# Reshaping a nanobody against an anti-sigma factor antagonist

The surface this nanobody covers is formed by a strand and a neighbouring helix, with small hydrophobic side chains bordered by charged ones. It belongs to an anti-sigma factor antagonist from Frankiaceae, possibly just one domain of that protein.

Target: MYPSVRVEVSGRQAVVVRPIGDVDYSSLEPLREALLDARIAGVRDIVVDLAEVSFMDSQGLAVILFAHQRQRSVGGRLILRSPSEEIARLLCVTNVAHVIDVESGNSQRDPAAPRAGGEAPRRSQWRG

Starting nanobody: QVQLVESGGGLVQPGRSLRLSCAASGYTSGILLMAWYRQAPGKQRELVASIAVFGETEYADSVKGRFTISRDNGKNTVYLQMNSLKPEDTAVYYCNVGTGNYWGQGTQVTVSS

Computed backbone of the complex, before any changes:
């Protein structure tokens, strides 16, 4: 199954880019295209909404990091929003959360305050 | 699946006008960038004009002042008003959305006396 990316206009120079499903080497191209289109279209502020992202690998992260740098070069910004527990953990382990602002929809799920103890990683990391 | 349907091409005399339309369908989200390209026989496809979702436009030097791009975001439709047409504007005109490979079949514009 091929994930889709939804784009919503927010204000006069901002958009929300919402990838759905997996964002990995085989499925990242729609996200890369949407982020590039936003830059070419003169969008200043981008929110990447991760609420519907089930999995992300290092290639998906690289696409987002590159787009973040690109937006900074024009005085804009790119932020991440609503990562799942698995994705928030990835952002912390890779230190991306120190480079790109991450917003949470729930203070109990703040990506900068990881949960205590371990959890069964198979459900959040495994995909059939 | 994205589909692009161009219309409005035809045969006209120099100095006359045409208006091209392209409707994009199959999109479930906003389209950030829409454009017209053209390709004359024996030449590479070239950008004619582009328009961003917030209205910023870009034009090829050869058409500035004569052509106007516009869009209707509610209909996901892009337009190209072509005034003061010249024989060198003769080409197949293609609609394009974003940086992907979504192209229509093209519409022929022929300017000759």

Numbering runs sequentially along each chain, without an antibody scheme. Structures and binding changes alike are computed rather than measured, reflecting how a model judges each variant's interface.

At the start, the binder's CDR1 hydrogen bonds to the backbone of target Val7 through Ser29 and Gly30, while its Leu32 and Leu33 rest on the helix. In CDR2, binder Phe54 lies over target Val9 and Val43. In CDR3, binder Thr99 hydrogen bonds to target Asp37.

Each round alters the parent, the best design so far. Replacements are always in the binder and carry forward only when the variant ranks better.

## Round 1: p.Leu33Thr/p.Val53Leu/p.Thr99Ser

What happens when all three loops change together?

Result: The variant ranks far worse in the prediction. The model cannot place it confidently, so its contacts are unknown. Threonine may cover target Ile40 and Ala41 less well than binder Leu33 did, but the three effects cannot be separated.

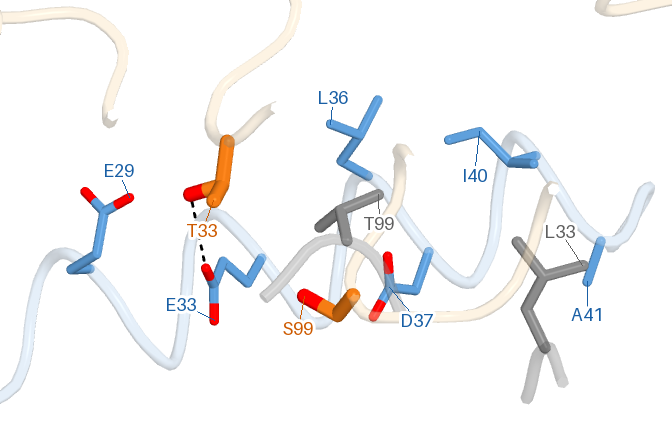
Replacements p.Thr99Ser/p.Leu33Thr near target Asp37, Ile40 and Ala41, with old side chains gray, new ones orange and target residues blue. Each close-up shows one of several predicted models, with close polar atoms joined by dashes; some don't hold up in repeat predictions, and the text doesn't count them.

## Round 2: p.Gly98Arg/p.Gly100Asn

How does CDR3 respond when these glycines acquire side chains?

Result: Predicted binding is reduced. Binder Arg98 only grazes target Asp37 and Ile40, and binder Asn100 only brushes target Met1 and Glu33. With little gained, binder Thr99 also loses its packing on target Leu36.

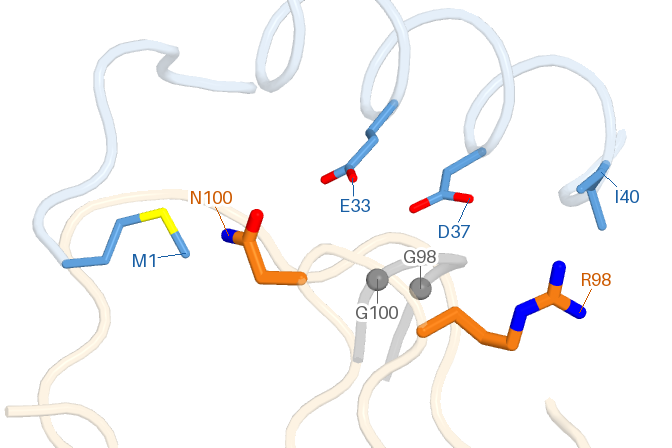
Replacements p.Gly100Asn/p.Gly98Arg with target Met1, Glu33, Asp37 and Ile40.

## Round 3: p.Glu56Gly/p.Thr99Pro

What follows from removing a CDR2 charge and stiffening CDR3?

Result: This variant comes out ahead in the prediction and becomes the parent. The pose shifts, and binder Pro99 rests on target Ala34, giving up threonine's hydrogen bonds to target Asp37. Binder position 56, once faintly touching the target, has no lasting contact. Proline may steady the loop, though either replacement could be responsible.

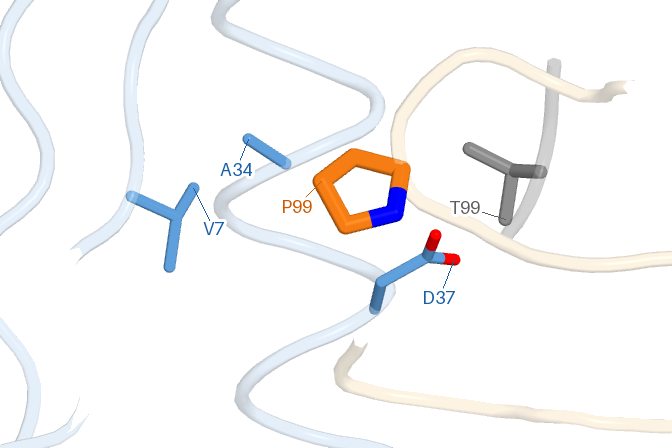
Replacement p.Thr99Pro with target Val7, Ala34 and Asp37, the old binder laid onto the new pose.

## Round 4: p.Leu33Ile/p.Gly98Arg

How does arginine fare in this parent, alongside an isomer of leucine?

Result: The variant is expected to be a much stronger binder and is the new parent. The pose shifts again, and binder Arg98 forms a salt bridge with target Asp37, which glycine hardly reached. Binder Ile33 keeps leucine's contacts with target Asp37, Ile40 and Ala41. The charge pair is a plausible explanation, and its absence in round 2 suggests that it depends on the surrounding loop.

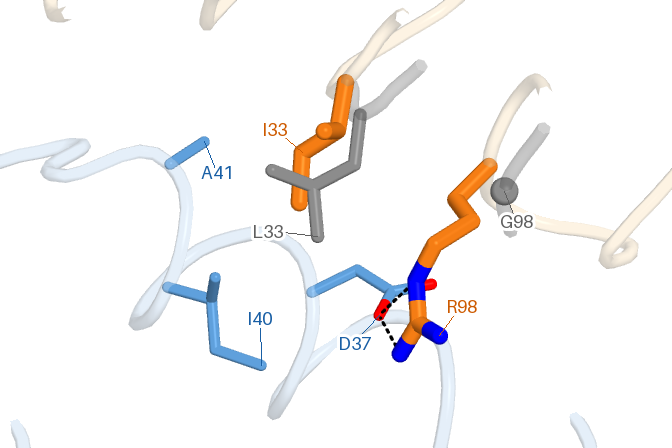
Replacements p.Leu33Ile/p.Gly98Arg with target Asp37, Ile40 and Ala41.

## Round 5: p.Leu32Thr/p.Ile33Thr

What do two threonines do in CDR1?

Result: The pair is expected to hurt greatly. Binder Leu32 had bridged strand and helix, packing on target Val7, Val15, Asp37 and Ala38, while binder Ile33 covered the helix. Both threonines merely skim the surface, probably being too short and polar for it.

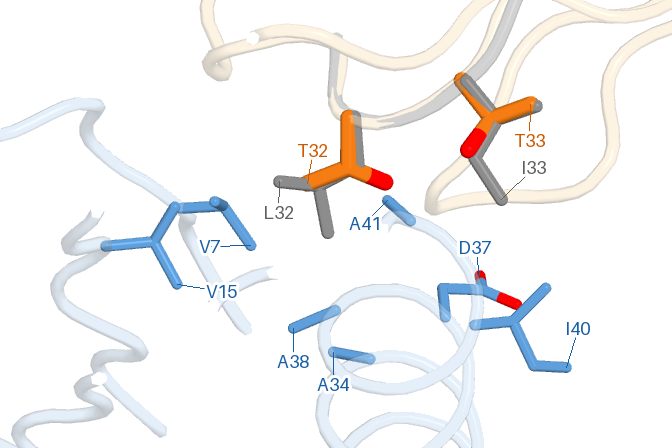
Replacements p.Leu32Thr/p.Ile33Thr with target Val7, Val15, Asp37, Ala38, Ile40 and Ala41.

## Round 6: p.Leu32Pro/p.Ala52Leu/p.Arg98Tyr

Where does the binder settle with a new shape in each loop?

Result: It falls far behind in the prediction. It adopts a different pose, with binder Pro32 on target Val99, binder Leu52 on target Ala62, Leu65 and Phe66, and binder Tyr98 near target His68 and Arg72. The salt bridge is gone, and the move suggests that the original site no longer fits.

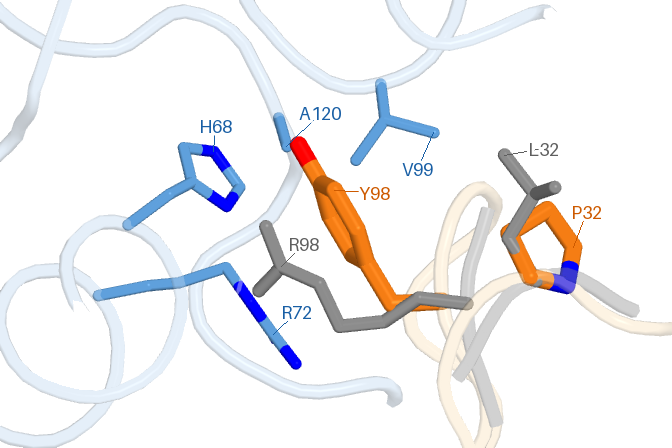
Replacements p.Leu32Pro/p.Arg98Tyr with target His68, Arg72 and Val99, the old binder laid onto the new pose.

## Round 7: p.Leu32Val/p.Phe54Asp

What comes of shortening one side chain and charging another?

Result: Predicted binding is sharply reduced. Binder Val32 makes only glancing contacts where leucine packed. Binder Asp54 gives up the ring's packing on target Val9, Gln13 and Val43 and scarcely reaches target Arg12. A carboxylate is probably a poor cover for those valines.

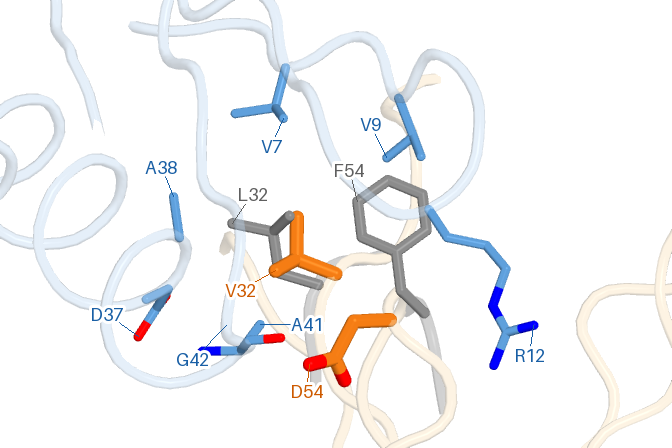
Replacements p.Leu32Val/p.Phe54Asp with target Val7, Val9, Arg12, Asp37 and Ala38.

## Round 8: p.Gly30Ile/p.Leu32Met/p.Arg98Gln

How does a more hydrophobic CDR1 combine with a neutral position 98?

Result: A much weaker binder is expected. Binder Gln98 still touches target Asp37 but cannot form a salt bridge, and binder Met32 misses target Val15. Binder Ile30 adds packing along the strand, while binder Val53 loses target Val9. The losses apparently outweigh the additions.

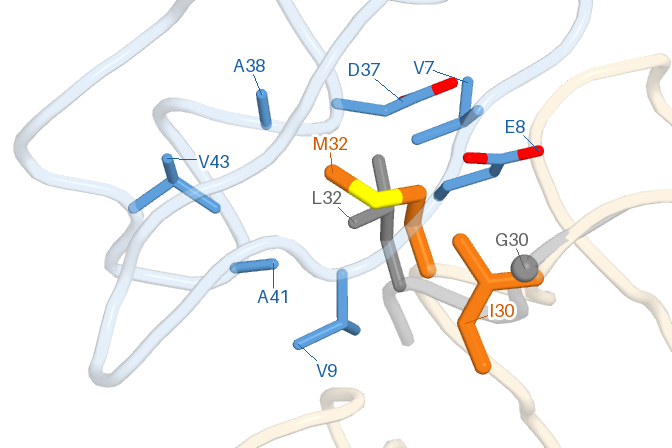
Replacements p.Leu32Met/p.Gly30Ile with target Val7, Glu8, Val9, Asp37 and Ala38.

## Round 9: p.Gly30Ile/p.Pro99Asn

And if that isoleucine is paired with asparagine in CDR3?

Result: The design ranks worse in the prediction. Binder Ile30 keeps glycine's backbone bond and packs on target Val7, Glu8 and Val9, but binder Val53 again loses target Val9, perhaps through crowding. Binder Asn99 packs on target Asp37, which proline only grazed. More contact need not mean a better fit.

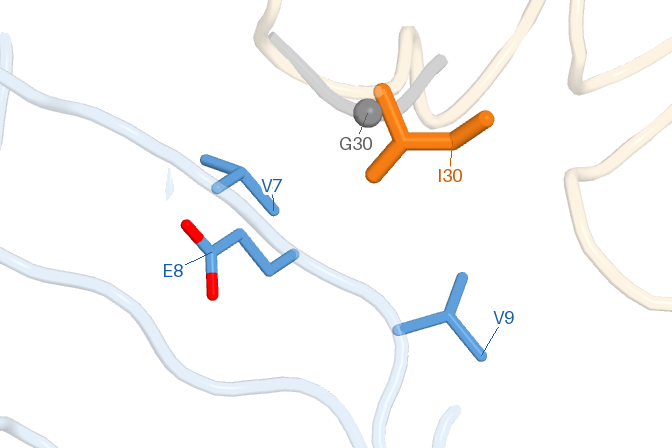
Replacement p.Gly30Ile with target Val7, Glu8 and Val9.

## Round 10: p.Ile33Leu/p.Pro99Thr

What if two positions return to their starting residues?

Result: The reversion is expected to hurt. Binder Leu33 meets the same target residues as isoleucine, and binder Thr99 regains a hydrogen bond to target Asp37. These contacts do not explain the decline; losing proline's rigidity might.

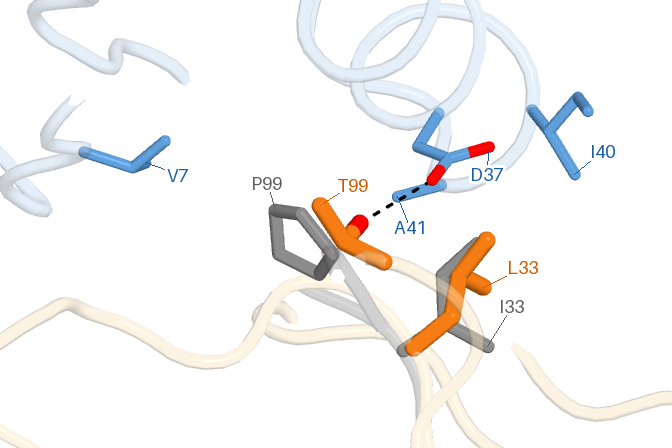
Replacements p.Ile33Leu/p.Pro99Thr with target Val7, Asp37, Ile40 and Ala41.

## Round 11: p.Ser29Tyr/p.Phe54Leu

What is the effect of adding a ring to CDR1 and taking one from CDR2?

Result: The model ranks this variant far worse. Binder Tyr29 packs on target Arg6 and Val7 but lacks serine's hydrogen bond to the strand. Binder Leu54 keeps target Gln13 and Val43 but loses Val9, and binder Ile33 loses target Asp37. Either replacement could be costly.

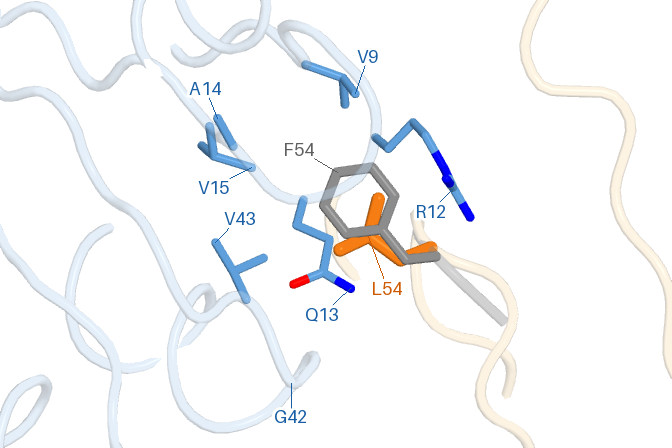
Replacement p.Phe54Leu with target Val9, Gln13 and Val43.

## Round 12: p.Ser29Asn/p.Gly30Asp/p.Leu32Tyr

How does the strand receive a larger, more polar CDR1?

Result: Predicted binding is greatly reduced. Yet binder Asn29 and Asp30 add hydrogen bonds to the backbone of target Val5 and Val9, and binder Tyr32 retains leucine's partners. Binder Ile33 and Val53 lose packing, so the added bulk may displace them. Binder Asp30 may also be repelled by target Glu8.

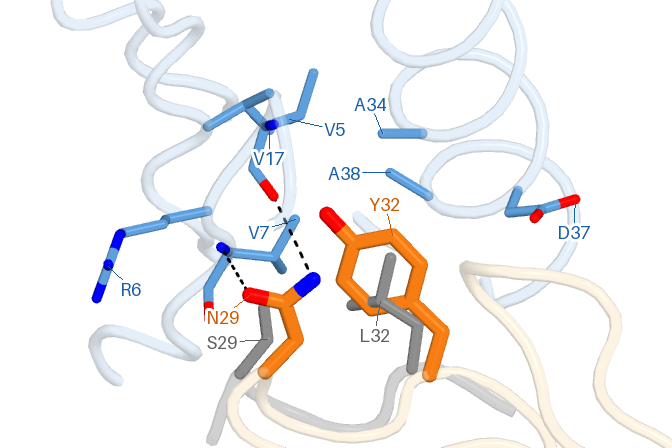
Replacements p.Leu32Tyr/p.Ser29Asn with target Val5, Arg6, Val7, Asp37 and Ala38.

## Round 13: p.Gly30Tyr/p.Phe54Ser

What about a ring at position 30 and serine at 54?

Result: This design comes out far behind in the prediction. Binder Tyr30 packs on target Val7 and Val9. Binder Ser54 hydrogen bonds to the backbone of target Ala41, but phenylalanine's packing is gone, and a lone polar bond seems a poor substitute.

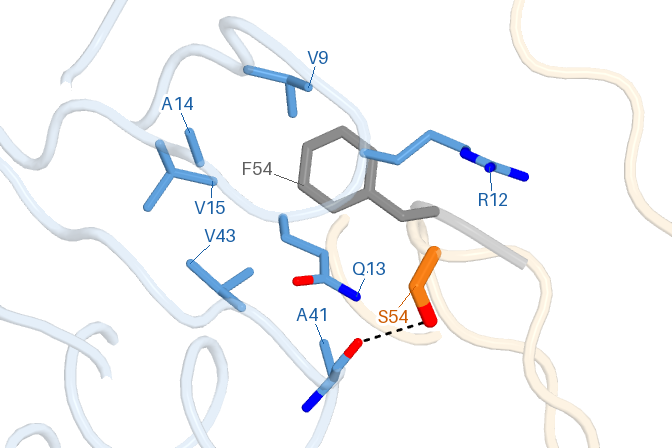
Replacement p.Phe54Ser with target Val9, Gln13, Ala41 and Val43.

## Round 14: p.Val53Leu/p.Arg98Phe

What do leucine in CDR2 and phenylalanine in CDR3 bring?

Result: The variant is expected to bind much more weakly. Binder Phe98 lies against target Asp37 without pairing with its charge, and binder Leu53 only brushes target Val9, where valine packed. New contacts around target Ala41 and Gly42 apparently fail to compensate.

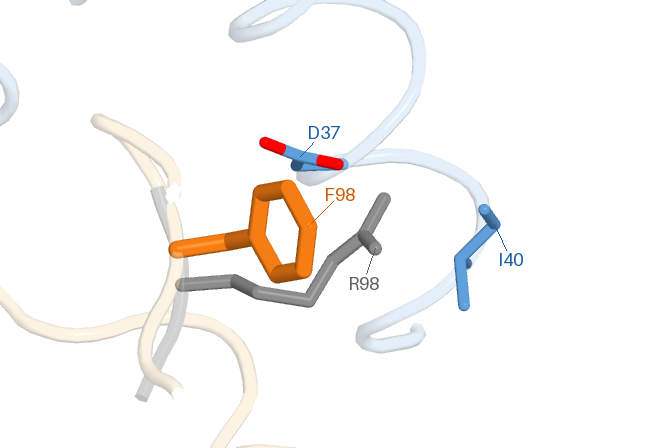
Replacement p.Arg98Phe with target Asp37 and Ile40.

## Round 15: p.Ile33Leu/p.Val53Ile/p.Asn101Asp

How do two conservative swaps and a new negative charge add up?

Result: Predicted binding is improved, and this variant becomes the parent. Binder Leu33 and Ile53 keep their predecessors' partners, and binder Asp101 only grazes target Glu33. Elsewhere, binder Thr28 gains a backbone hydrogen bond to target Arg6, and binder Phe54 extends onto target Ala14 and Val15. A subtle reseating may help, but no replacement can be singled out.

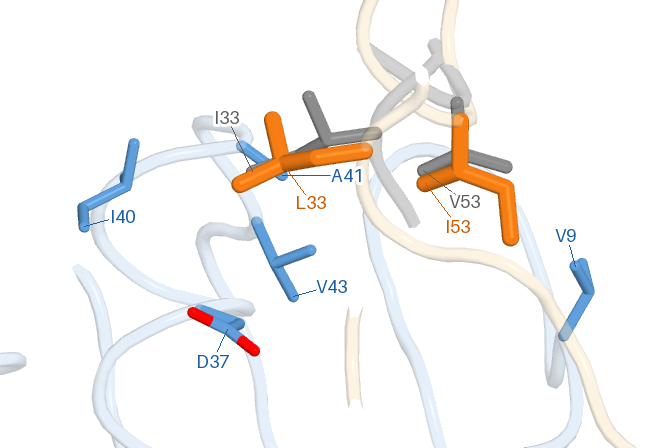
Replacements p.Ile33Leu/p.Val53Ile with target Val9, Asp37, Ile40 and Ala41.

## Round 16: p.Leu33Val/p.Phe54Leu

What happens with smaller hydrophobic side chains at these positions?

Result: The design ranks far worse in the prediction. Binder Val33 keeps target Ala41 but loses Asp37 and Ile40, while binder Leu54 loses target Ala14 and Val15. Reach seems to matter as well as hydrophobicity.

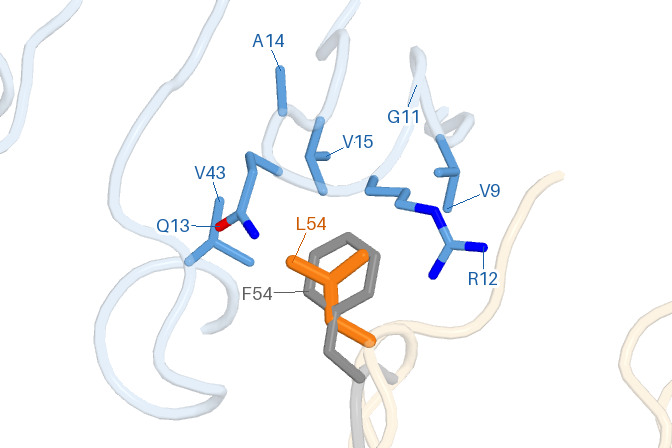
Replacement p.Phe54Leu with target Val9, Gln13, Ala14, Val15 and Val43.

## Round 17: p.Leu33Met/p.Phe54Trp

And with longer or larger ones?

Result: The pair is expected to hurt badly. The pose shifts: binder Trp54 leaves target Val9, Ala14 and Val15, and binder Met33 leaves target Asp37. Binder Thr28 and Ile53 also lose their hold on the strand, suggesting a poor match in shape.

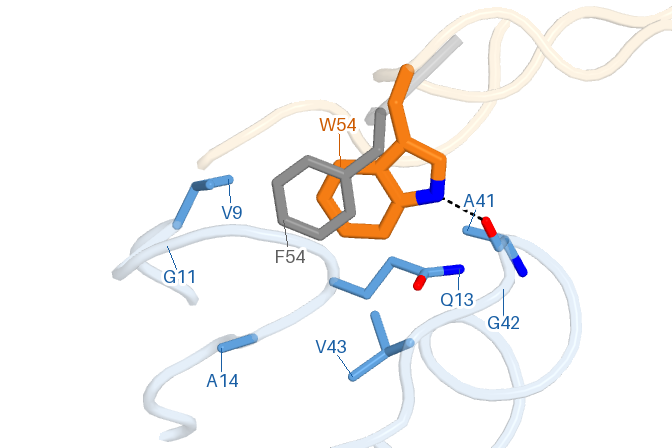
Replacement p.Phe54Trp with target Val9, Gln13, Ala14, Gly42 and Val43.

## The resulting design

The best design overall comes from round 15 and carries p.Val53Ile/p.Glu56Gly/p.Gly98Arg/p.Thr99Pro/p.Asn101Asp. Its interface is predicted with confidence, and it is expected to be a much stronger binder than the start.

Final nanobody: QVQLVESGGGLVQPGRSLRLSCAASGYTSGILLMAWYRQAPGKQRELVASIAIFGGTEYADSVKGRFTISRDNGKNTVYLQMNSLKPEDTAVYYCNVRPGDYWGQGTQVTVSS

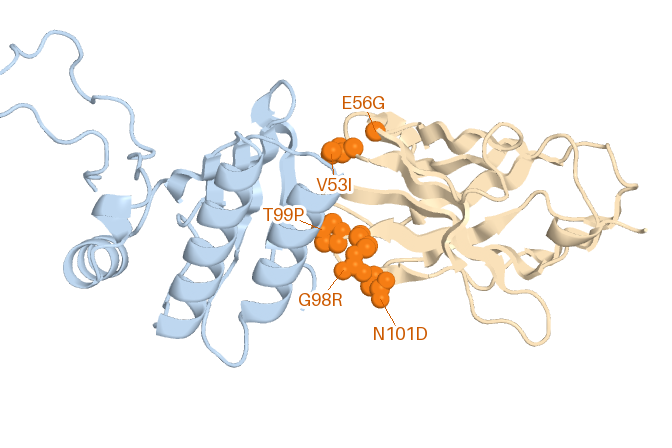
The whole final complex, with the target pale blue, the binder pale orange and side chains that differ from the start as orange spheres.

## What this target wants

Since every round combines replacements, preferences at single positions are inferences.

Along the strand, the predictions favor hydrogen bonds from binder Thr28, Ser29 and Gly30 to target Arg6 and Val7, with small residues at 29 and 30.

Across the hydrophobic surface, they favor closely fitted side chains: binder Leu32 between strand and helix, leucine or isoleucine at 33 over target Ile40 and Ala41, Ala52 on target Ala41, and isoleucine or valine at 53 on target Val9. Binder Phe54 covers the patch around target Val9, Val15 and Val43.

At the helix's acidic edge, they favor binder Arg98, which in the final model forms salt bridges with target Glu33 and Asp37. Beside it, binder Pro99 rests on target Ala34, and binder Gly100 offers a backbone hydrogen bond to target Glu33.

The predictions argue against adding bulk at binder positions 29 and 30, shortening 33 or neutralizing 98. Every variant that replaces binder Leu32 or Phe54 ranks far worse, even when it gains contacts elsewhere.